A binder for this site on the ChrR-like cupin domain-containing protein from Gordonia had to solve a mixed chemical problem: covering aromatic and aliphatic side chains while accommodating nearby charges and exposed backbone. The starting binder was a nanobody, numbered here sequentially along its chain. All structures and outcomes were computed, and none came from an experiment.

Target sequence: MDTSSVSTAGWDINPDGTADWVPWGEGDLARAKVLASGDDYMLVLVEARAGYRGSPHEHTSTEFSHVLSGRLRNQGIEMTSGGAYVAAIGSRHDDFEALEDATYLSVFRI

Starting nanobody: QVQLVESGGGLVQVGGSLRLSCVVSGSISDYDTMGWYRQAPGKRREMVADIYGPSITNYAGSVKGRFTISRDNAKKTSYLQMNNVKPEDTGVYYCRLKKLTEYWGQGTQVTVSS

Computed backbone of the complex, before any changes:
């Protein structure tokens, strides 16, 4: 099979999710890595230990999130694996806590 | 009411270094993005570097490995360390702060000479 016709021009492919871990939020209970980025959009994987709390803030961009594992409380609502949300620009995010060790994706624009 | 003031621009020789600073006259948080953009004569303003929180950064390909963005929230300041500068780095550098809206500084000229 001749593969010379396959182009990755315009692509940035991270086939196994390898990236450096960086601090996420305040304290030391969460870390994140940027899985992919483009046009200022960030696809971020977050690992949060039980007890992690997000600091209150307003969203400066539309934020999508998807829970991969664990259990968290988000704006008074418990979320588990498969759960998702979208938060509009200007919305308050003032109740976020990992109730168990949790892993989630977050997509937002910086 | 939010104002951004750049400093540190000027003349720098090819291969040299220059550090730009941007001071914000308002509140900032880790949920705000600070950044640096540049515009050369006859060209569109382009992103150079962005920083979200203490550690999440994004760089233009043309500056990756040579420029470093950082921030100090206590001083309400972002920094752009420019190393190994090239003639194509010449332009007006603008500080950007993105909250719900974006704020821009007035710009500081960087000129790379041989």
């Amino acid at each position: 099979m001749d593969t010379s016709s396959v182009s990755t021009a315009g692509w940035d492919i991270n086939p196994d999710g390898t990236a450096d871990w960086v601090p996420w939020g305040e304290g030391d209970l969460a870390r994140a890595k940027v899985l992919a980025s483009g046009d200022d959009y960030m696809l971020v994987l977050v690992e949060a230990r039980a007890g992690y709390r997000g600091s209150p803030h307003e969203h400066t961009s539309t934020e999508f999130s998807h829970v991969l594992s664990g259990r968290l409380r988000n704006q008074g609502i418990e979320m588990t694996s498969g759960g998702a949300y979208v938060a509009a620009i200007g919305s308050r995010h003032d109740d976020f806590e990992a109730l168990e060790d949790a892993t989630y994706l977050s997509v937002f624009r910086i | 009411q939010v104002q951004l003031v750049e400093s540190g621009g000027g003349l720098v020789q090819v291969g040299g270094s220059l550090r730009l600073s941007c001071v914000v006259s308002g509140s900032i948080s880790d949920y705000d993005t600070m950044g640096w953009y540049r515009q050369a004569p006859g060209k569109r303003r382009e992103m150079v570097a962005d920083i979200y929180g203490p550690s999440i950064t994004n760089y233009a390909g043309s500056v990756k490995g040579r420029f470093t963005i950082s921030r100090d929230n206590a001083k309400k300041t972002s920094y752009l360390q420019m190393n190994n500068v090239k003639p194509e780095d010449t332009g007006v550098y603008y500080c950007r702060l993105k909250k719900l809206t974006e704020y821009w500084g007035q710009g500081t000229q960087v000129t790379v000479s041989s």

Each candidate was made from, and compared with, the best design so far, called the template. Mutated residues always belong to the binder, and the residues they touch belong to the target.

The first candidate carried Asp30→Ile, at a CDR1 position with no steady target contact. The mutation was predicted to be strongly affinity-enhancing, and this became the template. Ile30 lay against Glu26, while the binder's Tyr31 gained a hydrogen bond to the backbone of target Ser55, and its Tyr52 and Pro54 reached target Trp24 and Pro23. Replacing an acid near a glutamate with a nonpolar group probably let the loops settle closer.

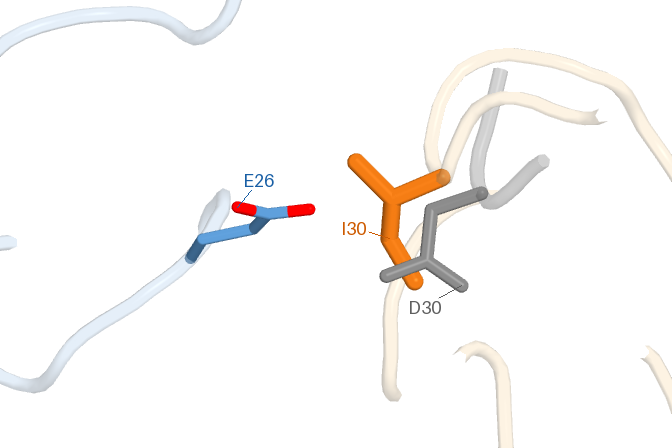
Asp30→Ile beside target Glu26, with the old side chain gray, the new one orange and target residues blue. Each close-up shows one of several predicted models, with close polar atoms joined by dashes; the text follows the consensus of the predictions, so the two can differ.

Asp50→Gly removed a CDR2 carboxylate that sat near the like charge of Asp40. This binder was expected to bind about as avidly as the template, which was retained. Gly50 only grazed Ile110. The binder's Ile30 and Asn58 gained contacts, but its Leu100 left target Glu58, so gains and losses may have cancelled.

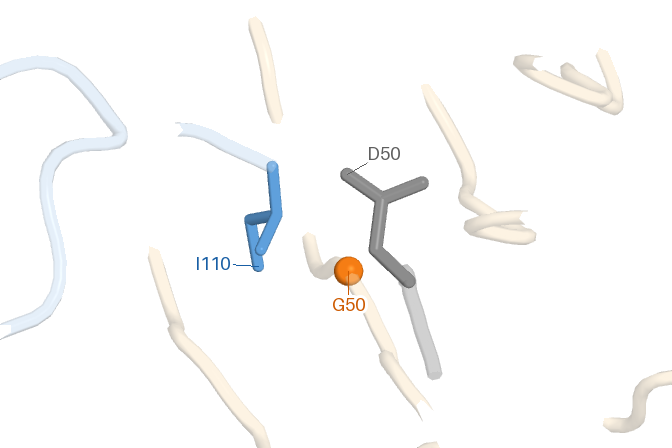
Asp50→Gly with target Ile110.

Tyr52→Asn replaced a CDR2 ring that rested against Trp24, Phe108 and Ile110. When it was modeled, the complex was greatly destabilized. No reliable binding arrangement emerged, suggesting that a small amide could not cover this hydrophobic patch.

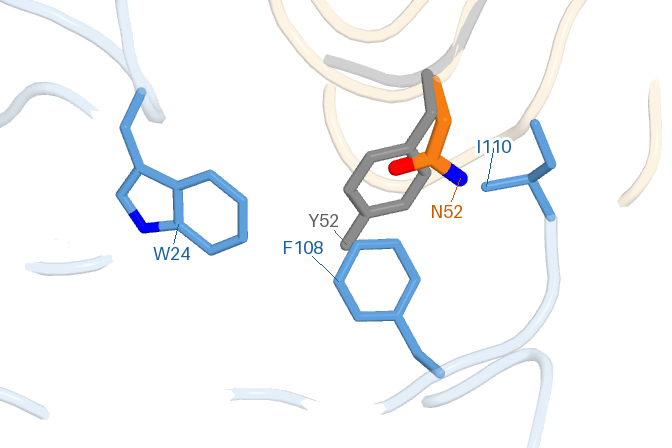
Tyr52→Asn overlaid on the template's pose, with target Trp24, Phe108 and Ile110.

In Asp32→Ala + Pro54→His + Ser55→Asp, the original residues brushed Thr60, met Pro23 and met Val22, respectively. The set was predicted to be strongly affinity-reducing. The nanobody could not be placed with confidence, and no single mutation could be blamed, although a charge beside a valine may have been costly.

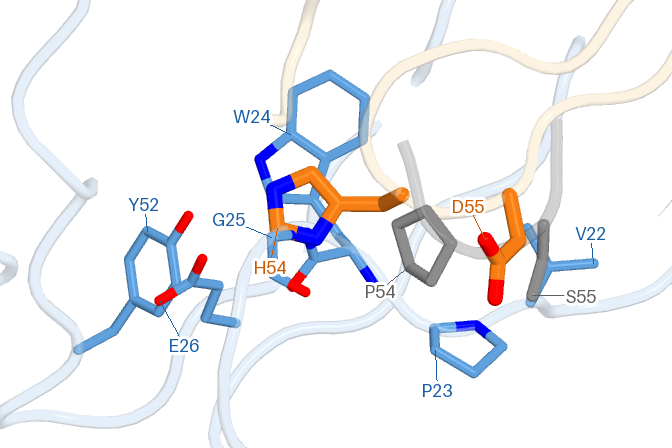
Pro54→His and Ser55→Asp overlaid on the template's pose, with target Val22 through Glu26 and target Tyr52.

Ile56→Tyr altered a CDR2 residue nestled against Trp24, Val34 and Met42. This binder was expected to bind far less avidly than the template. Its placement was uncertain, perhaps because a long phenol could not fit where a compact aliphatic group had sat.

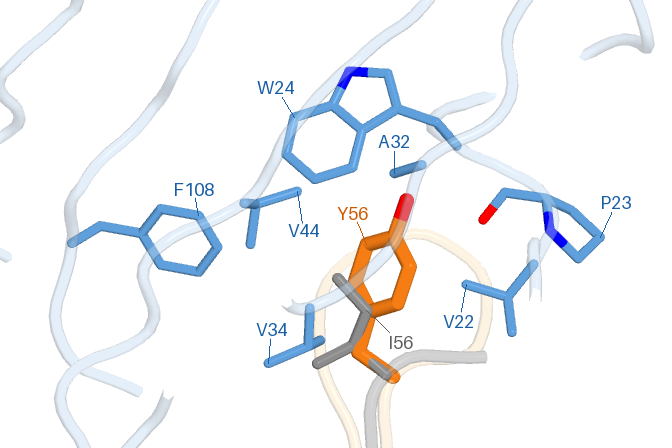
Ile56→Tyr overlaid on the template's pose, with target residues including Trp24, Val34, Val44 and Phe108.

Next came Tyr31→His + Asp50→Tyr + Lys99→Arg. Tyr31 had touched target Ser55 and His57 and hydrogen-bonded to that serine's backbone, Asp50 lay near Asp40, and Lys99 skimmed Thr60. In the model, the complex was severely destabilized and had no dependable geometry. A lost hydrogen bond or crowding at position 50 could each have contributed.

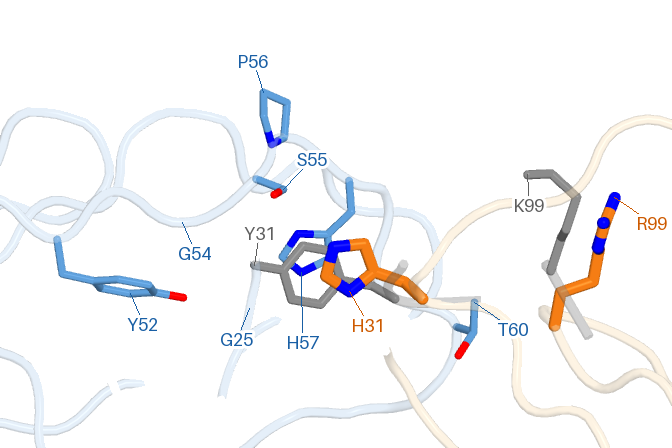
Tyr31→His and Lys99→Arg, with target residues including Ser55, His57 and Thr60.

Thr33→Val exchanged a hydroxyl for a methyl on a CDR1 residue touching Ile110. It was predicted to be affinity-reducing. Val33 kept that contact, while the binder's Leu100 lost target Glu58. Threonine's hydroxyl may have mattered, though the contacts did not show how.

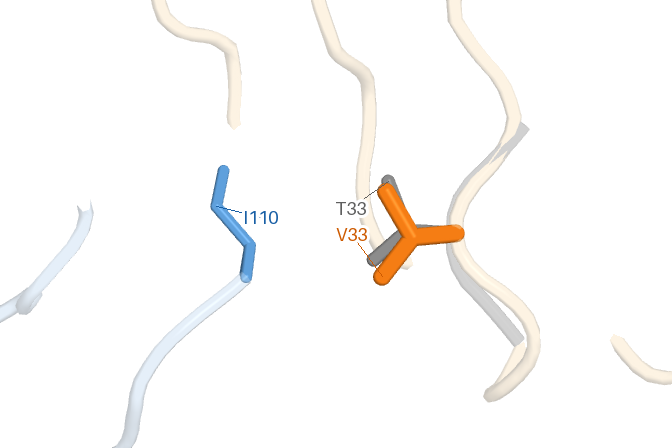
Thr33→Val with target Ile110.

Ser29→Val + Ile30→Val + Asp50→Asn changed a serine that grazed Pro56 and His57, the isoleucine on Glu26, and the acid near Asp40. This binder was expected to bind less avidly than the template. Val29 had no steady partner, Val30 hardly reached Glu26, and Asn50 only brushed Asp40 and Ile110. The binder also lost its Tyr31 hydrogen bond and Pro54 contact. Shortening residue 30 may have undone earlier gains, but that mutation was not isolated.

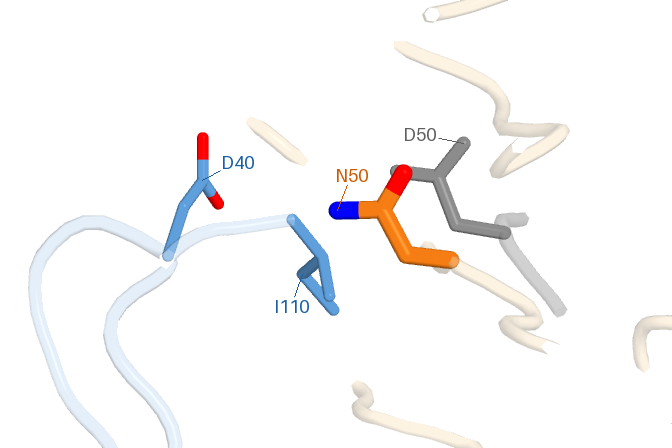
Asp50→Asn with target Asp40 and Ile110.

Thr33→Ala + Pro54→Ala + Ser55→Lys replaced residues touching Ile110, Pro23 and Val22, respectively. Modeling showed a destabilized complex. Ala33 still met Ile110 and Lys55 spanned Val22 and Pro23, but Ala54 lost steady contact, and the binder's Ile56 traded target Met42 for Val22. Losing proline's rigidity was one possible cause among several.

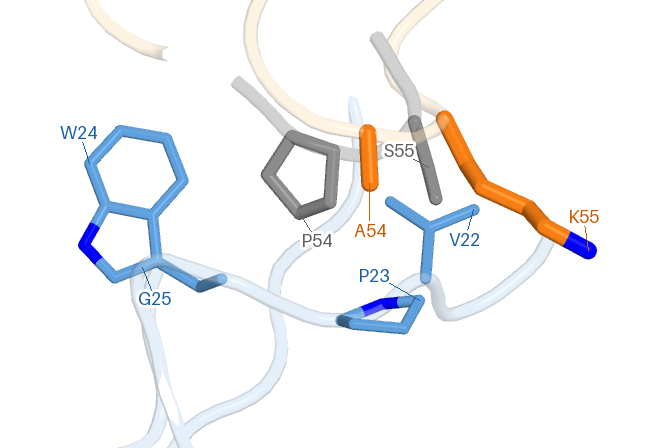
Ser55→Lys and Pro54→Ala with target Val22, Pro23, Trp24 and Gly25.

In Asp32→Glu + Gly53→Met + Glu102→Asp, only Asp32 had touched the target, lightly at Thr60. The combination was predicted to be affinity-enhancing and became the template. Met53 lay across Trp24 and Gly25, Glu32 still grazed Thr60, and Asp102 had no steady partner. Elsewhere, the binder's Ile30 shifted from target Glu26 to Gly25, and its Asn58 and Lys98 settled against target Met42 and Thr60. Methionine's added nonpolar surface was a plausible contributor, although the mutations were tested only together.

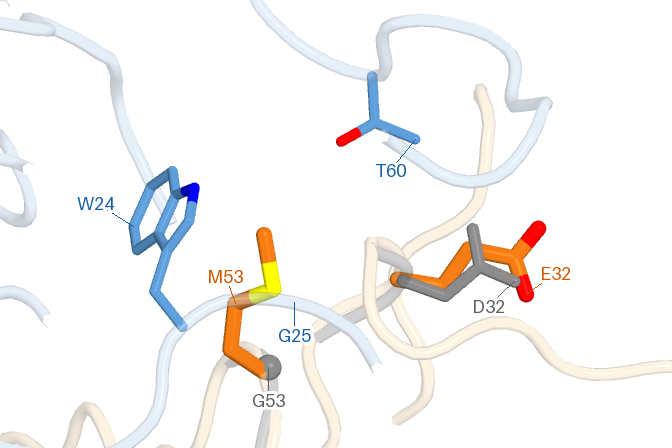
Gly53→Met and Asp32→Glu with target Trp24, Gly25 and Thr60.

Tyr52→Phe + Ser55→Tyr + Lys98→Arg involved the ring on the hydrophobic patch, a serine skimming Val22 and Pro23, and a CDR3 lysine that touched Thr60 and Ile110 and hydrogen-bonded to the Arg109 backbone. This binder was expected to bind far less avidly than the template. Phe52 preserved the ring's contacts and Tyr55 leaned on Val22 and Pro23. Arg98 bonded to the Thr60 backbone instead and sat near the positive charge of Arg109, a possible source of repulsion.

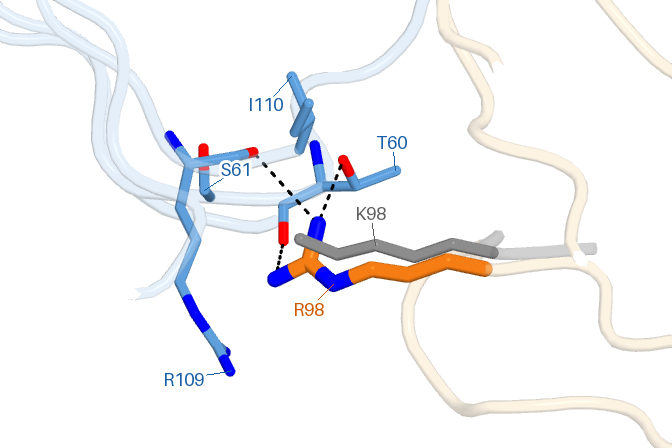
Lys98→Arg with target Thr60, Ser61, Arg109 and Ile110.

Asp50→Gly was then tried on the newer template, where the aspartate still faced Asp40. This time the modeled complex was stabilized, and the candidate became the template. Gly50 again only brushed Ile110, but the binder's Asn58 now reached that residue and its Ile30 regained target Glu26. Relief of charge repulsion probably helped, although the earlier neutral result showed that the benefit depended on the surrounding sequence.

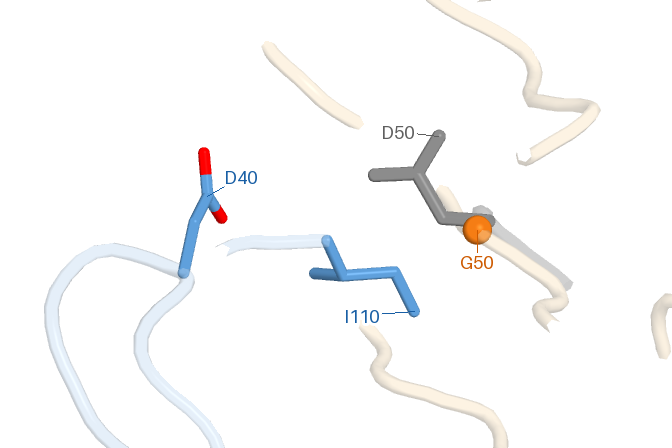
Asp50→Gly with target Asp40 and Ile110.

Ile30→Arg put a positive charge where isoleucine had rested on Gly25 and Glu26. It was predicted to be affinity-reducing. Arg30 formed a salt bridge with Glu26 and a hydrogen bond to the Gly25 backbone, yet the binder's Tyr52 lost target Trp24 and its Pro54 lost target Pro23. The new polar bonds apparently did not repay the lost packing.

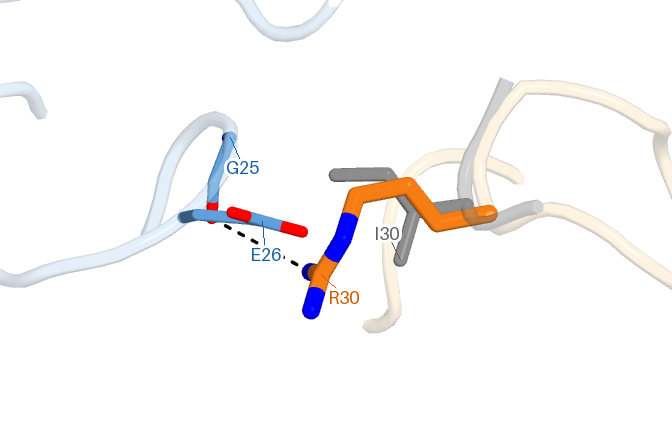
Ile30→Arg with target Gly25 and Glu26.

Tyr52→Phe, now alone, removed the hydroxyl from the ring contacting Trp24, Phe108 and Ile110. This binder was expected to bind about as avidly as the template, so the tyrosine stayed. Phe52 kept the same partners, implying that the ring did the work and that the earlier triple mutant containing it suffered mainly from its other changes.

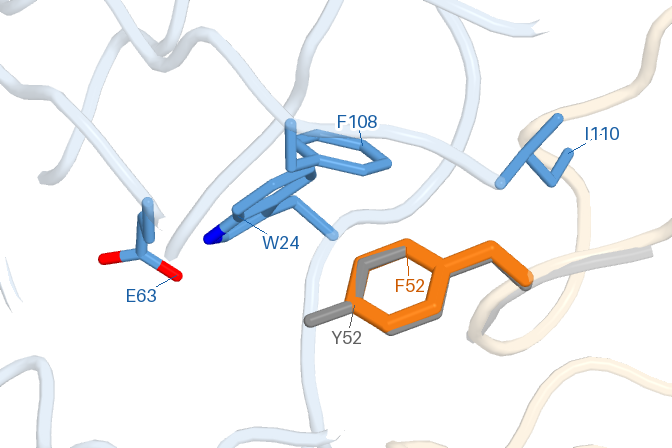
Tyr52→Phe with target Trp24, Glu63, Phe108 and Ile110.

Ile51→Tyr + Ser55→Ala + Lys98→Arg changed an isoleucine grazing Ile110, the serine on Val22, and the lysine touching Thr60 and bonded to the Arg109 backbone. When these were modeled, the complex was greatly destabilized. Tyr51 and Ala55 kept their predecessors' contacts, but Arg98 moved its hydrogen bond to the Ile110 backbone, and the binder's Ile30 lost target Glu26. Both candidates with Arg98 thus lost the original bond, though both also altered position 55.

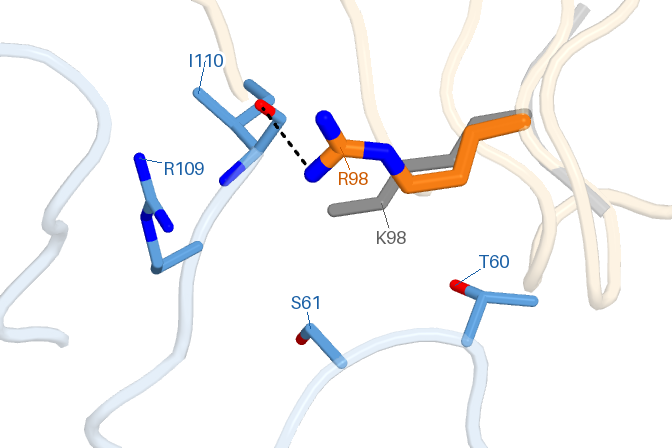
Lys98→Arg with target Thr60, Ser61, Arg109 and Ile110.

Tyr31→Ser shortened the residue that lay against target Ser55 and His57 and bonded to the former's backbone. It was predicted to be strongly affinity-reducing. Ser31 retained only His57, and the binder's Pro54 slid from target Pro23 to Trp24. Serine's hydroxyl presumably lacked the reach that tyrosine's ring provided.

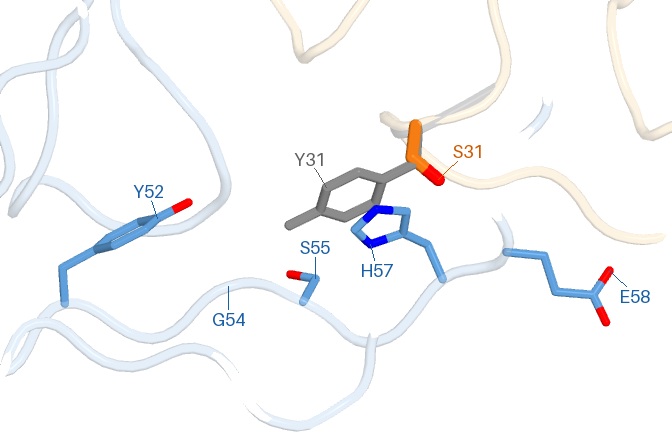
Tyr31→Ser with target Tyr52, Gly54, Ser55, His57 and Glu58.

Met53→Leu introduced a branch in the side chain covering Trp24 and Gly25. This binder was expected to bind less avidly than the template. Leu53 kept those partners, but the binder's Tyr52 lost target Trp24 while its Pro54 gained it. Methionine's flexibility may have left more room for the neighboring ring.

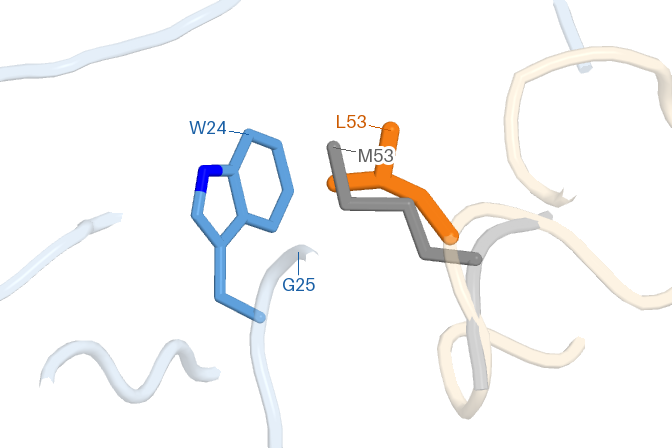
Met53→Leu with target Trp24 and Gly25.

Thr33→Asn placed an amide at the position touching Ile110. The modeled complex was destabilized. Asn33 still met Ile110, but the binder's Lys98 lost its bond to the backbone of target Arg109. Since valine had also fared worse, threonine's particular combination of shape and polarity seemed to matter.

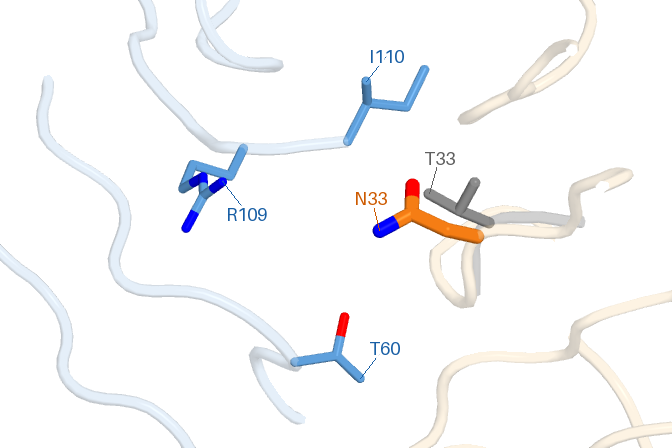
Thr33→Asn with target Thr60, Arg109 and Ile110.

Tyr52→Pro again altered the residue on Trp24, Phe108 and Ile110. It was predicted to be strongly affinity-reducing. Pro52 touched Met42, Phe108 and Ile110 but not Trp24, and the binder's Met53, Pro54 and Ile56 lost target Gly25, Pro23 and Val34, respectively. Proline probably both covered too little of the patch and distorted CDR2.

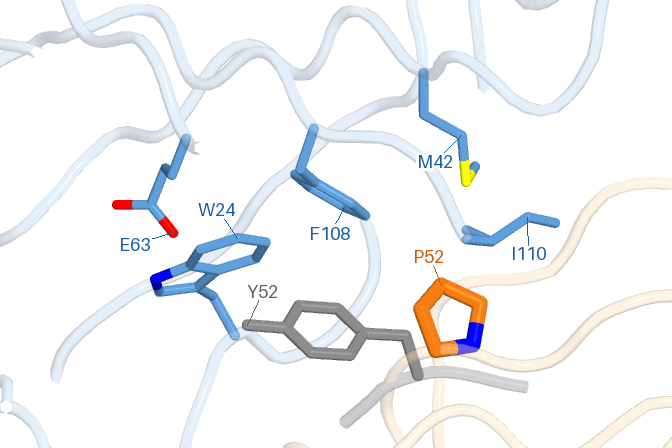
Tyr52→Pro with target Trp24, Met42, Glu63, Phe108 and Ile110.

The best design overall therefore carried Asp30→Ile + Asp32→Glu + Asp50→Gly + Gly53→Met + Glu102→Asp. It had a confidently modeled interface and was predicted to bind far better than the starting nanobody.

Final nanobody: QVQLVESGGGLVQVGGSLRLSCVVSGSISIYETMGWYRQAPGKRREMVAGIYMPSITNYAGSVKGRFTISRDNAKKTSYLQMNNVKPEDTGVYYCRLKKLTDYWGQGTQVTVSS

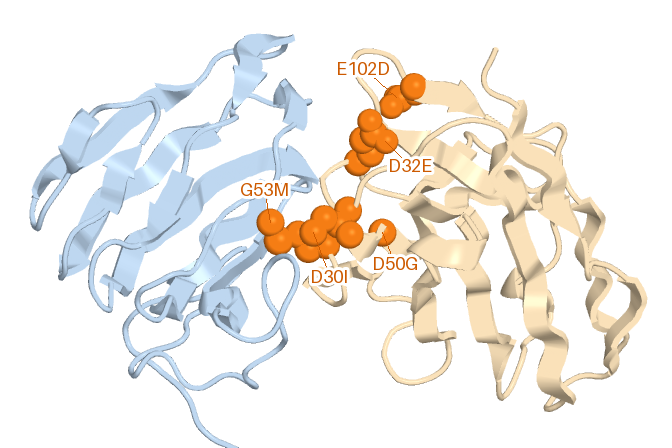
The final complex, with the target pale blue, the binder pale orange and side chains that differ from the start as orange spheres.

The predictions favored a nonpolar core in CDR2: an aromatic ring at binder position 52 against target Trp24, Phe108 and Ile110, methionine at 53 over Trp24 and Gly25, and isoleucine at 56 against Trp24 and Val34. Around it, they favored binder Ile30 beside target Gly25 and Glu26, Tyr31 reaching the backbone of target Ser55, and Thr33 against target Ile110. In the final background they preferred glycine at 50 to an acid facing target Asp40, and the binder's Asn58 hydrogen-bonded to that aspartate. Binder Pro54, Ser55 and Lys98 also seemed worth keeping, although they were changed only in combinations. The predictions argued against shrinking the aromatic residues at 31 and 52, putting a bulky ring at 56, or gaining a salt bridge at the expense of packing around target Pro23 and Trp24.